Interviewer: What is the target?

Designer: A HigB family toxin from a type II toxin-antitoxin system in Pseudomonadota, possibly just one domain. The site is mostly helical, spanning target residues six to thirty-one, with a short strand alongside.

Interviewer: The target sequence is: MRLIGLGVLHEFCLKHAECKSWIECWISDVKASTWSSLNDLKLRYPSASILPDNIVIFNVKGNGYRLVVQVAIRAQTIAVTWAGTHAEYSRRKF

The starting nanobody, numbered sequentially like the target, is: QVQLVETGGGSVQAGDSLTLSCAASERLSGFSAMGWYRQVPGKEREPVAALITSTNRKNYADSVEGRFTISRDNAKNTMYLRMSSLKPEDTAVYYCAALRPISDVRMDLYWGQGTQVTVSS

In silico complex, binder last:
Amino acid sequence: MRLIGLGVLHEFCLKHAECKSWIECWISDVKASTWSSLNDLKLRYPSASILPDNIVIFNVKGNGYRLVVQVAIRAQTIAVTWAGTHAEYSRRKF
Amino acid sequence: QVQLVETGGGSVQAGDSLTLSCAASERLSGFSAMGWYRQVPGKEREPVAALITSTNRKNYADSVEGRFTISRDNAKNTMYLRMSSLKPEDTAVYYCAALRPISDVRMDLYWGQGTQVTVSS
């Protein structure tokens, strides 16, 4: 999958250095993957939430952080739109 | 190897101002993000301020917003933290940090050695 929005992840990893290794593994997984559906993504990341409009929310480092993306399966592209703490996520509308 | 060196720490009274400097051994434009952390003994290192180099966007911890300002001088390869209205709870070792993407996947995070800030009531 092609990955865009890396600047969001870089800012997130500077603010939350404890997430760096998880994010690097996630980037590696996404770039190596050719998911044919959101179900394939869910099989790889069972704790991810699938929302309307192809929005996917990943749990980073258990329940401490959230990573929000938009997935375009036909384009084989994932766009990172937001990353932050669980508390910050709970206050936002996605 | 990237080196980051903090200067400007010291002992001050509550309400005083202090400016920290972080000199980098390389161009600041080579980093995607830069920032400041602080650590009190026995506690985890916590973020204080961050700056995104491409957009100059700045972010602050809630406890320092309105009091601290992150900035940079690209010509001097130096990042700054201007701290005003200092409180005893701002007492910590302050570290500068910089993040460089080294590939599509890997990121290198560099740390300074730290500078002590002590705020007396």

How are its variants judged?

Designer: Each is compared with the parent, the best design so far. All structures and binding outcomes are computed estimates, and none has been measured.

Interviewer: What does P101R do in the binder's CDR3?

Designer: Predicted binding is weaker. Proline rests against target H10, while the arginine variant has no reliable pose. The ring may both fit that spot and steady the loop.

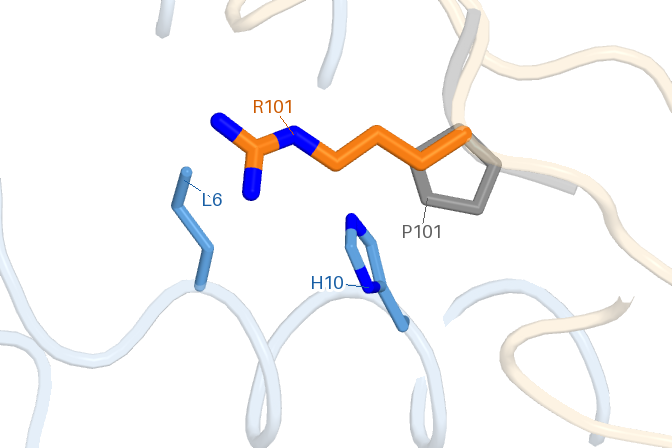
P101R near target L6 and H10, with the old side chain gray, the new one orange and target residues blue. These views use one predicted model apiece and draw its polar contacts as dashes; some don't hold up in repeat predictions, and the text doesn't count them.

Interviewer: And A33K in CDR1 with A50S in CDR2?

Designer: Predicted binding is much weaker. A33 contacts target L14, and A50 grazes L14 and K15. The variant finds no convincing placement, perhaps because lysine brings bulk and charge to a hydrophobic spot, though serine could contribute.

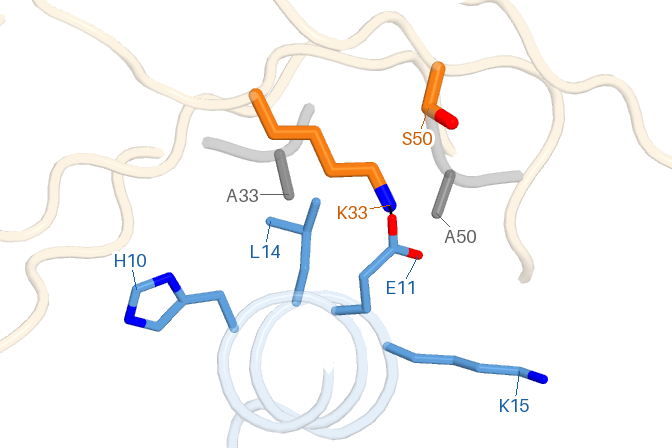
A33K and A50S beside target H10, E11, L14 and K15.

Interviewer: What about R57V in CDR2 with D104E in CDR3?

Designer: Predicted binding is about the same, so the parent stays. Valine gives up the salt bridge to target E11, while glutamate preserves the one to target K31. The E11 bridge seems dispensable in this pairing.

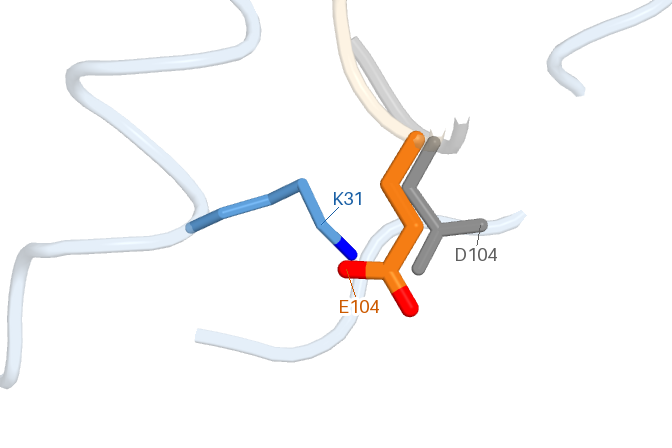
D104E with target K31.

Interviewer: How do V105S and M107S fare in CDR3?

Designer: They leave predicted binding far weaker. V105 lies against target E24, I27 and S28, and M107 against H10, C13, K20 and E24. Two small polar serines probably cannot fill that space, and the pose becomes uncertain.

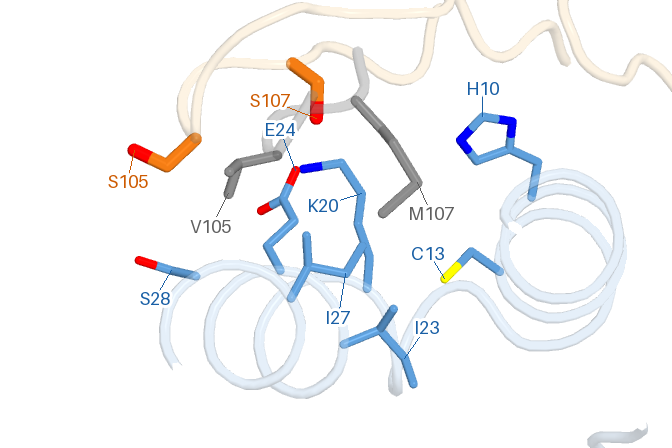
V105S and M107S overlaid on the parent's pose, near target H10, C13, K20, E24, I27 and S28.

Interviewer: And S32Y in CDR1 with L109I in CDR3?

Designer: There is little change in predicted binding, and neither is kept. Tyrosine trades a hydrogen bond to target H10 for packing on G7 and H10. Isoleucine adds target L14 to leucine's A17 and K20. Binder A33 loses L14 and R106 its salt bridge to target E24, so gains and losses may cancel.

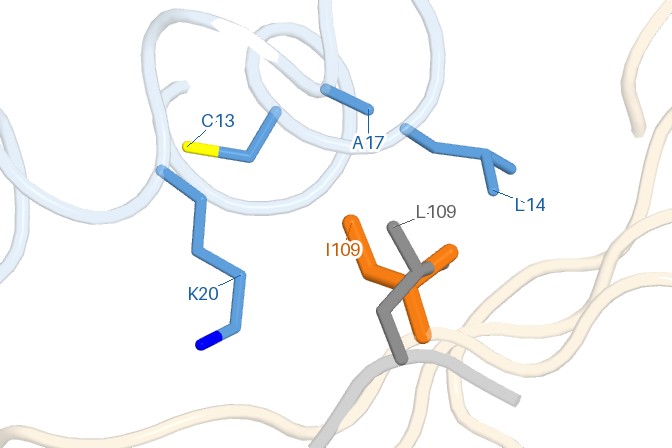
L109I among target C13, L14, A17 and K20.

Interviewer: What happens with N59Y in CDR2 and L109Y?

Designer: Predicted binding becomes much weaker. N59 hydrogen-bonds to target E11 and L109 meets target A17 and K20, but the variant docks unreliably. Either ring could be too large.

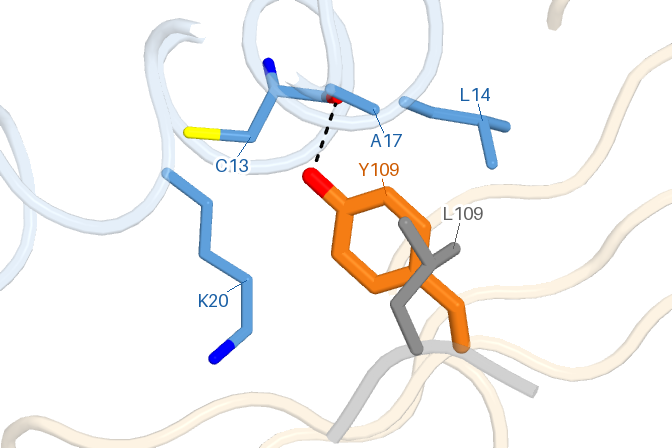
L109Y near target C13, L14, A17 and K20.

Interviewer: What about S32E with D104Y?

Designer: Predicted binding is stronger, making this the parent. E32 still touches target H10, though without serine's hydrogen bond. Y104 gives up the salt bridge to target K31, but packs against L6, I27 and K31 and hydrogen-bonds to the backbone of L3. A ring with a polar tip plausibly suits that largely nonpolar patch, although the swaps are not separated.

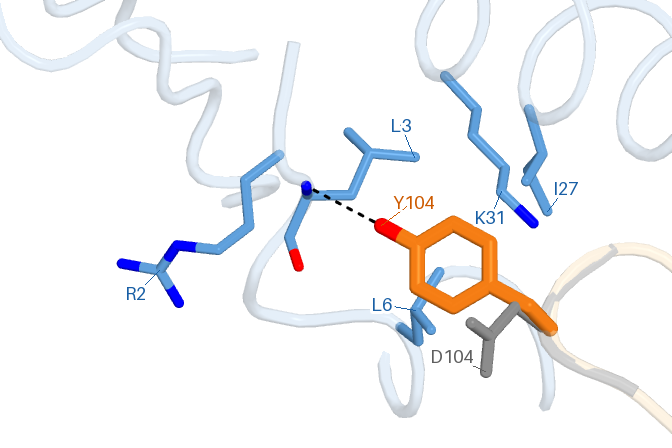
D104Y with target R2, L3, L6, I27 and K31.

Interviewer: And G35N in CDR1 with L99V in CDR3?

Designer: The pair gives much weaker predicted binding and no dependable pose. G35 just brushes target L14, while L99 contacts H10, C13 and L14. Asparagine may crowd the interface, or valine may leave a gap.

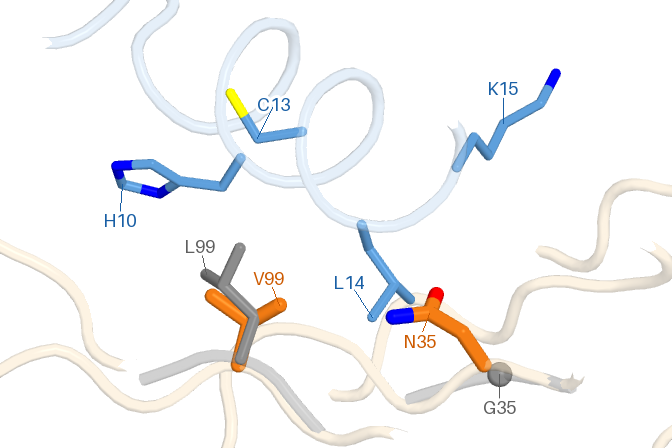
G35N and L99V overlaid on the parent's pose, by target H10, C13, L14 and K15.

Interviewer: How about L99V with D108E, also in CDR3?

Designer: Here predicted binding is stronger, and both carry forward. V99 keeps target H10 and L14 but loses C13, and binder M107 stops packing on target E24. E108 grazes target K20, whereas aspartate had no lasting contact. These contacts hardly explain the gain, but valine's acceptability points to G35N in the previous variant.

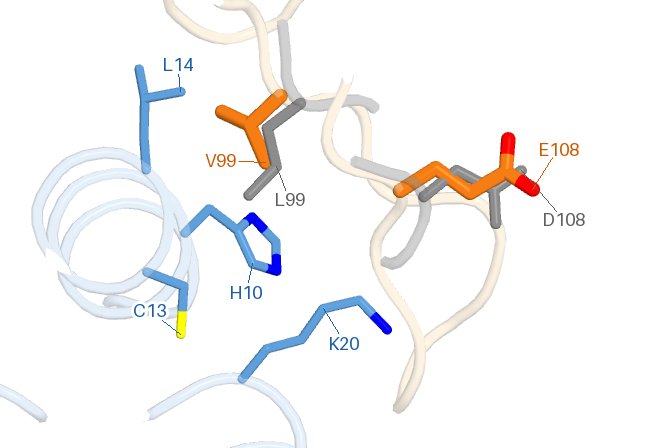
L99V and D108E with target H10, C13, L14 and K20.

Interviewer: What does M107I do alone?

Designer: It makes predicted binding weaker. Isoleucine retains methionine's contacts with target H10, C13 and K20 and the hydrogen bonds from its backbone to K20 and E24, even adding packing on E24. The contacts don't account for the loss; methionine's flexible chain may simply fit better.

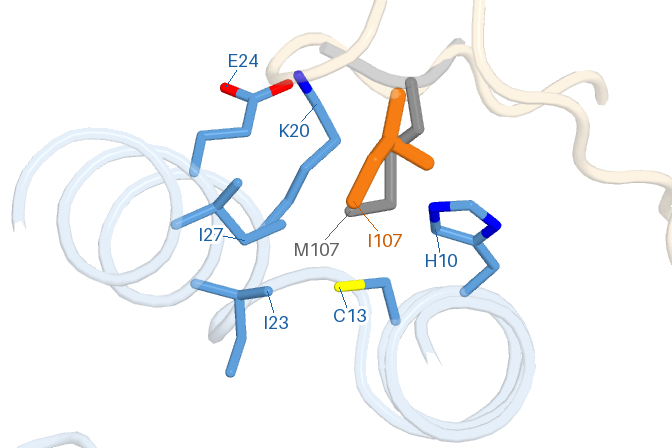
M107I among target H10, C13, K20, I23, E24 and I27.

Interviewer: And A97M with Y104T, both in CDR3?

Designer: Predicted binding is far weaker, with no trustworthy pose. Threonine is probably too short for tyrosine's contacts with target L3, L6, I27 and K31. Methionine might also overfill the place where A97 skims target L14.

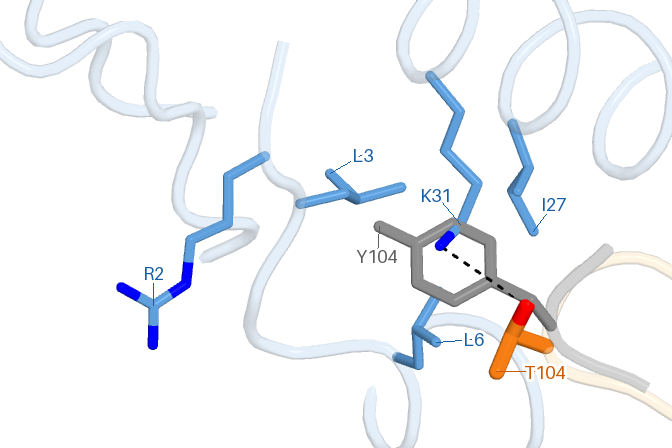
Y104T near target R2, L3, L6, I27 and K31.

Interviewer: What about R57F with V105A?

Designer: Predicted binding is much weaker, and the placement is unclear. Phenylalanine cannot form a salt bridge with target E11, and alanine offers less surface to target E24, I27 and S28. Since the bridge was expendable earlier, I suspect the lost valine or the new ring.

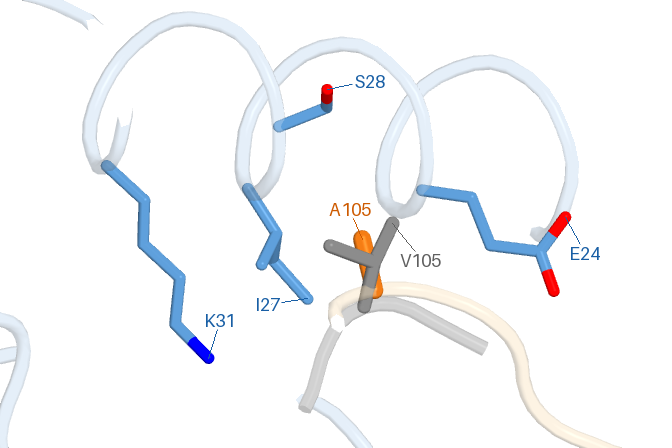
V105A beside target E24, I27, S28 and K31.

Interviewer: And R57Y with L109V?

Designer: These give far weaker predicted binding and no settled pose. The charge facing target E11 goes, and valine may fall short of target C13, A17 and K20, which leucine reaches in this parent. Either could be responsible.

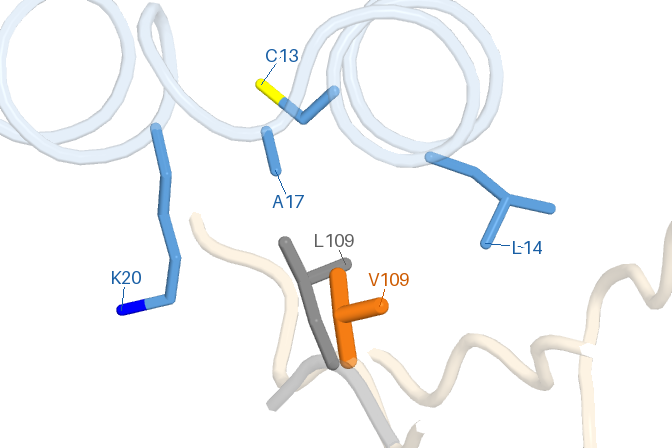
L109V overlaid on the parent's pose, near target C13, L14, A17 and K20.

Interviewer: What does L109F do by itself?

Designer: Predicted binding is much weaker. Phenylalanine keeps target C13, A17 and K20 and adds L14. Binder M107 regains packing on target E24, but V99 loses L14. The ring may disturb its neighbours' fit, though the contacts alone don't explain so large a drop.

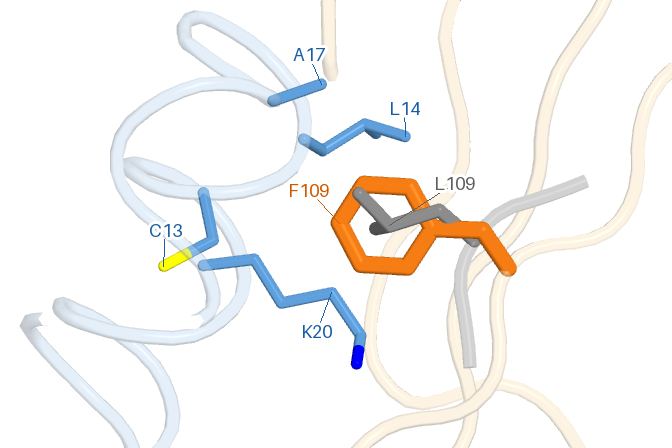
L109F against target C13, L14, A17 and K20.

Interviewer: And A97V?

Designer: Predicted binding is stronger, so this becomes the parent. Valine packs against target L14, which alanine only skimmed. Binder Y37 gains a hydrogen bond to the backbone of target A17, and binder A50 now presses on target K15. A little extra hydrophobic bulk seems to fill a gap and seat the surrounding surface.

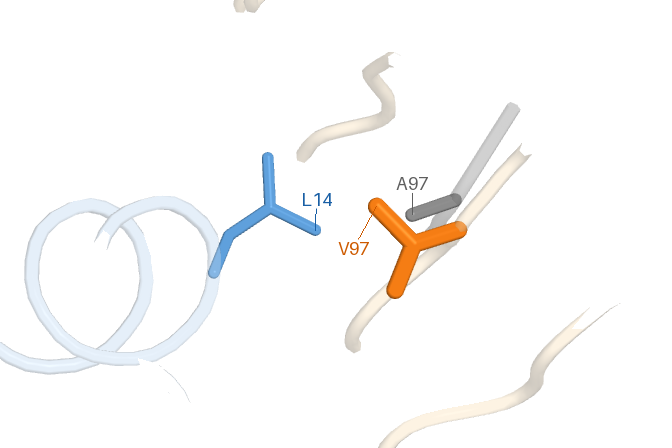
A97V with target L14.

Interviewer: How do G35S and R57L fare?

Designer: Predicted binding turns far weaker, without a credible pose. Leucine cannot pair with the charge of target E11, and serine adds a side chain near target L14. As valine was tolerated at binder position 57, crowding at 35 is a reasonable suspicion.

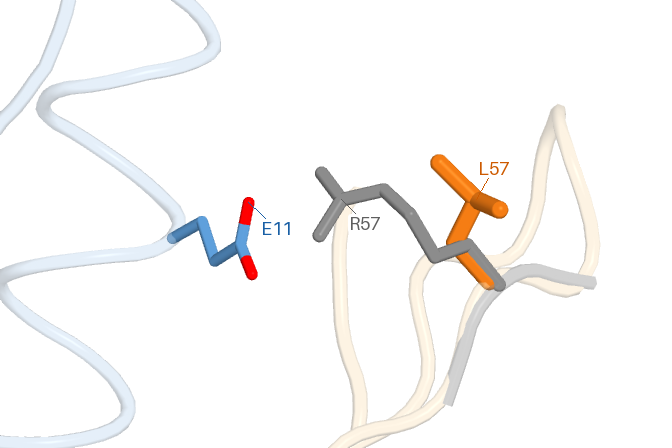
R57L overlaid on the parent's pose, facing target E11.

Interviewer: What about V97T with R106I in CDR3?

Designer: Much weaker predicted binding results, and the docking is uncertain. Threonine introduces a hydroxyl where valine meets hydrophobic target L14, and isoleucine cannot replace arginine's salt bridge to target E24. Both could matter.

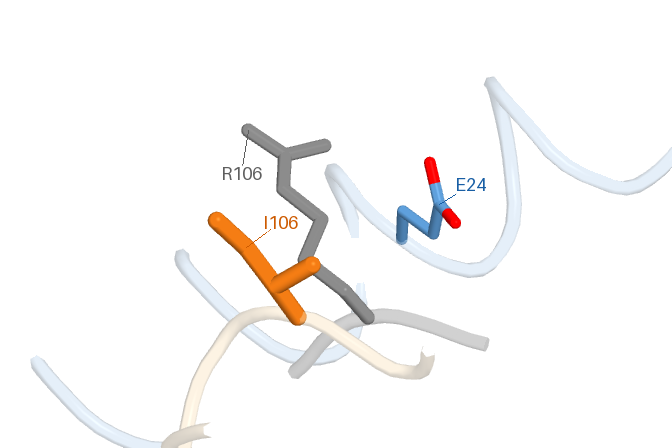
R106I near target E24.

Interviewer: And P101A with L109Y?

Designer: Predicted binding is far weaker. Alanine scarcely reaches proline's partner, target H10. Tyrosine keeps target A17 and K20, trades L14 for C13, and hydrogen-bonds to the C13 backbone. Binder A33 and M107 gain packing, but binder E32, Y37 and N59 lose the parent's hydrogen bonds to target H10, A17 and E11 respectively. That suggests a shifted interface.

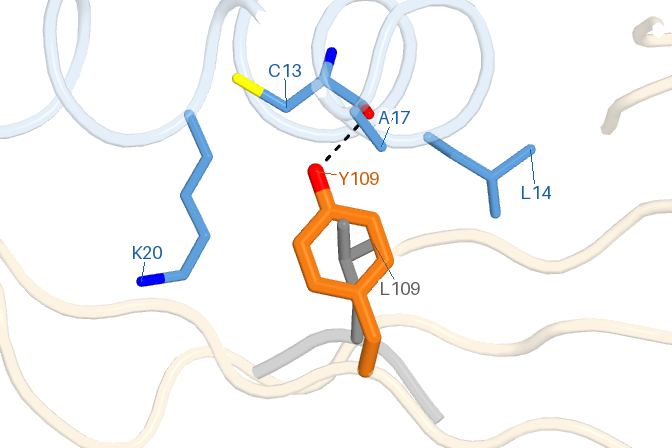
L109Y with target C13, L14, A17 and K20.

Interviewer: Which design is best overall?

Designer: The one carrying S32E, A97V, L99V, D104Y and D108E. Its interface is modelled with confidence, and its predicted binding is much stronger than the starting design's.

Its sequence is: QVQLVETGGGSVQAGDSLTLSCAASERLSGFEAMGWYRQVPGKEREPVAALITSTNRKNYADSVEGRFTISRDNAKNTMYLRMSSLKPEDTAVYYCVAVRPISYVRMELYWGQGTQVTVSS

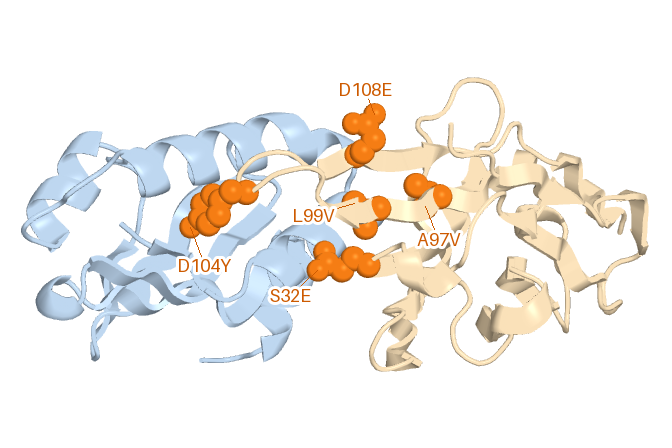
The final complex, with the target pale blue, the binder pale orange and side chains changed from the start as orange spheres.

Interviewer: So what does this target want from a binder?

Designer: The predictions favor compact hydrophobic side chains around target L14: binder V97, V99 and L109, with framework Y37 hydrogen-bonding to the target backbone from L14 to A17. They favor P101 against target H10, a flexible M107 between target H10 and K20, V105 against target I27, and Y104 reaching target L3 and L6. Binder R57 and N59 meet target E11, and R106 meets E24, though neither salt bridge proves essential in every variant.

They disfavor rings at binder position 109, isoleucine at 107 and arginine at 101. With less certainty, since those swaps come in pairs, they argue against replacing G35, putting lysine at 33 or shrinking V105. Close fit appears to count for more than extra contacts.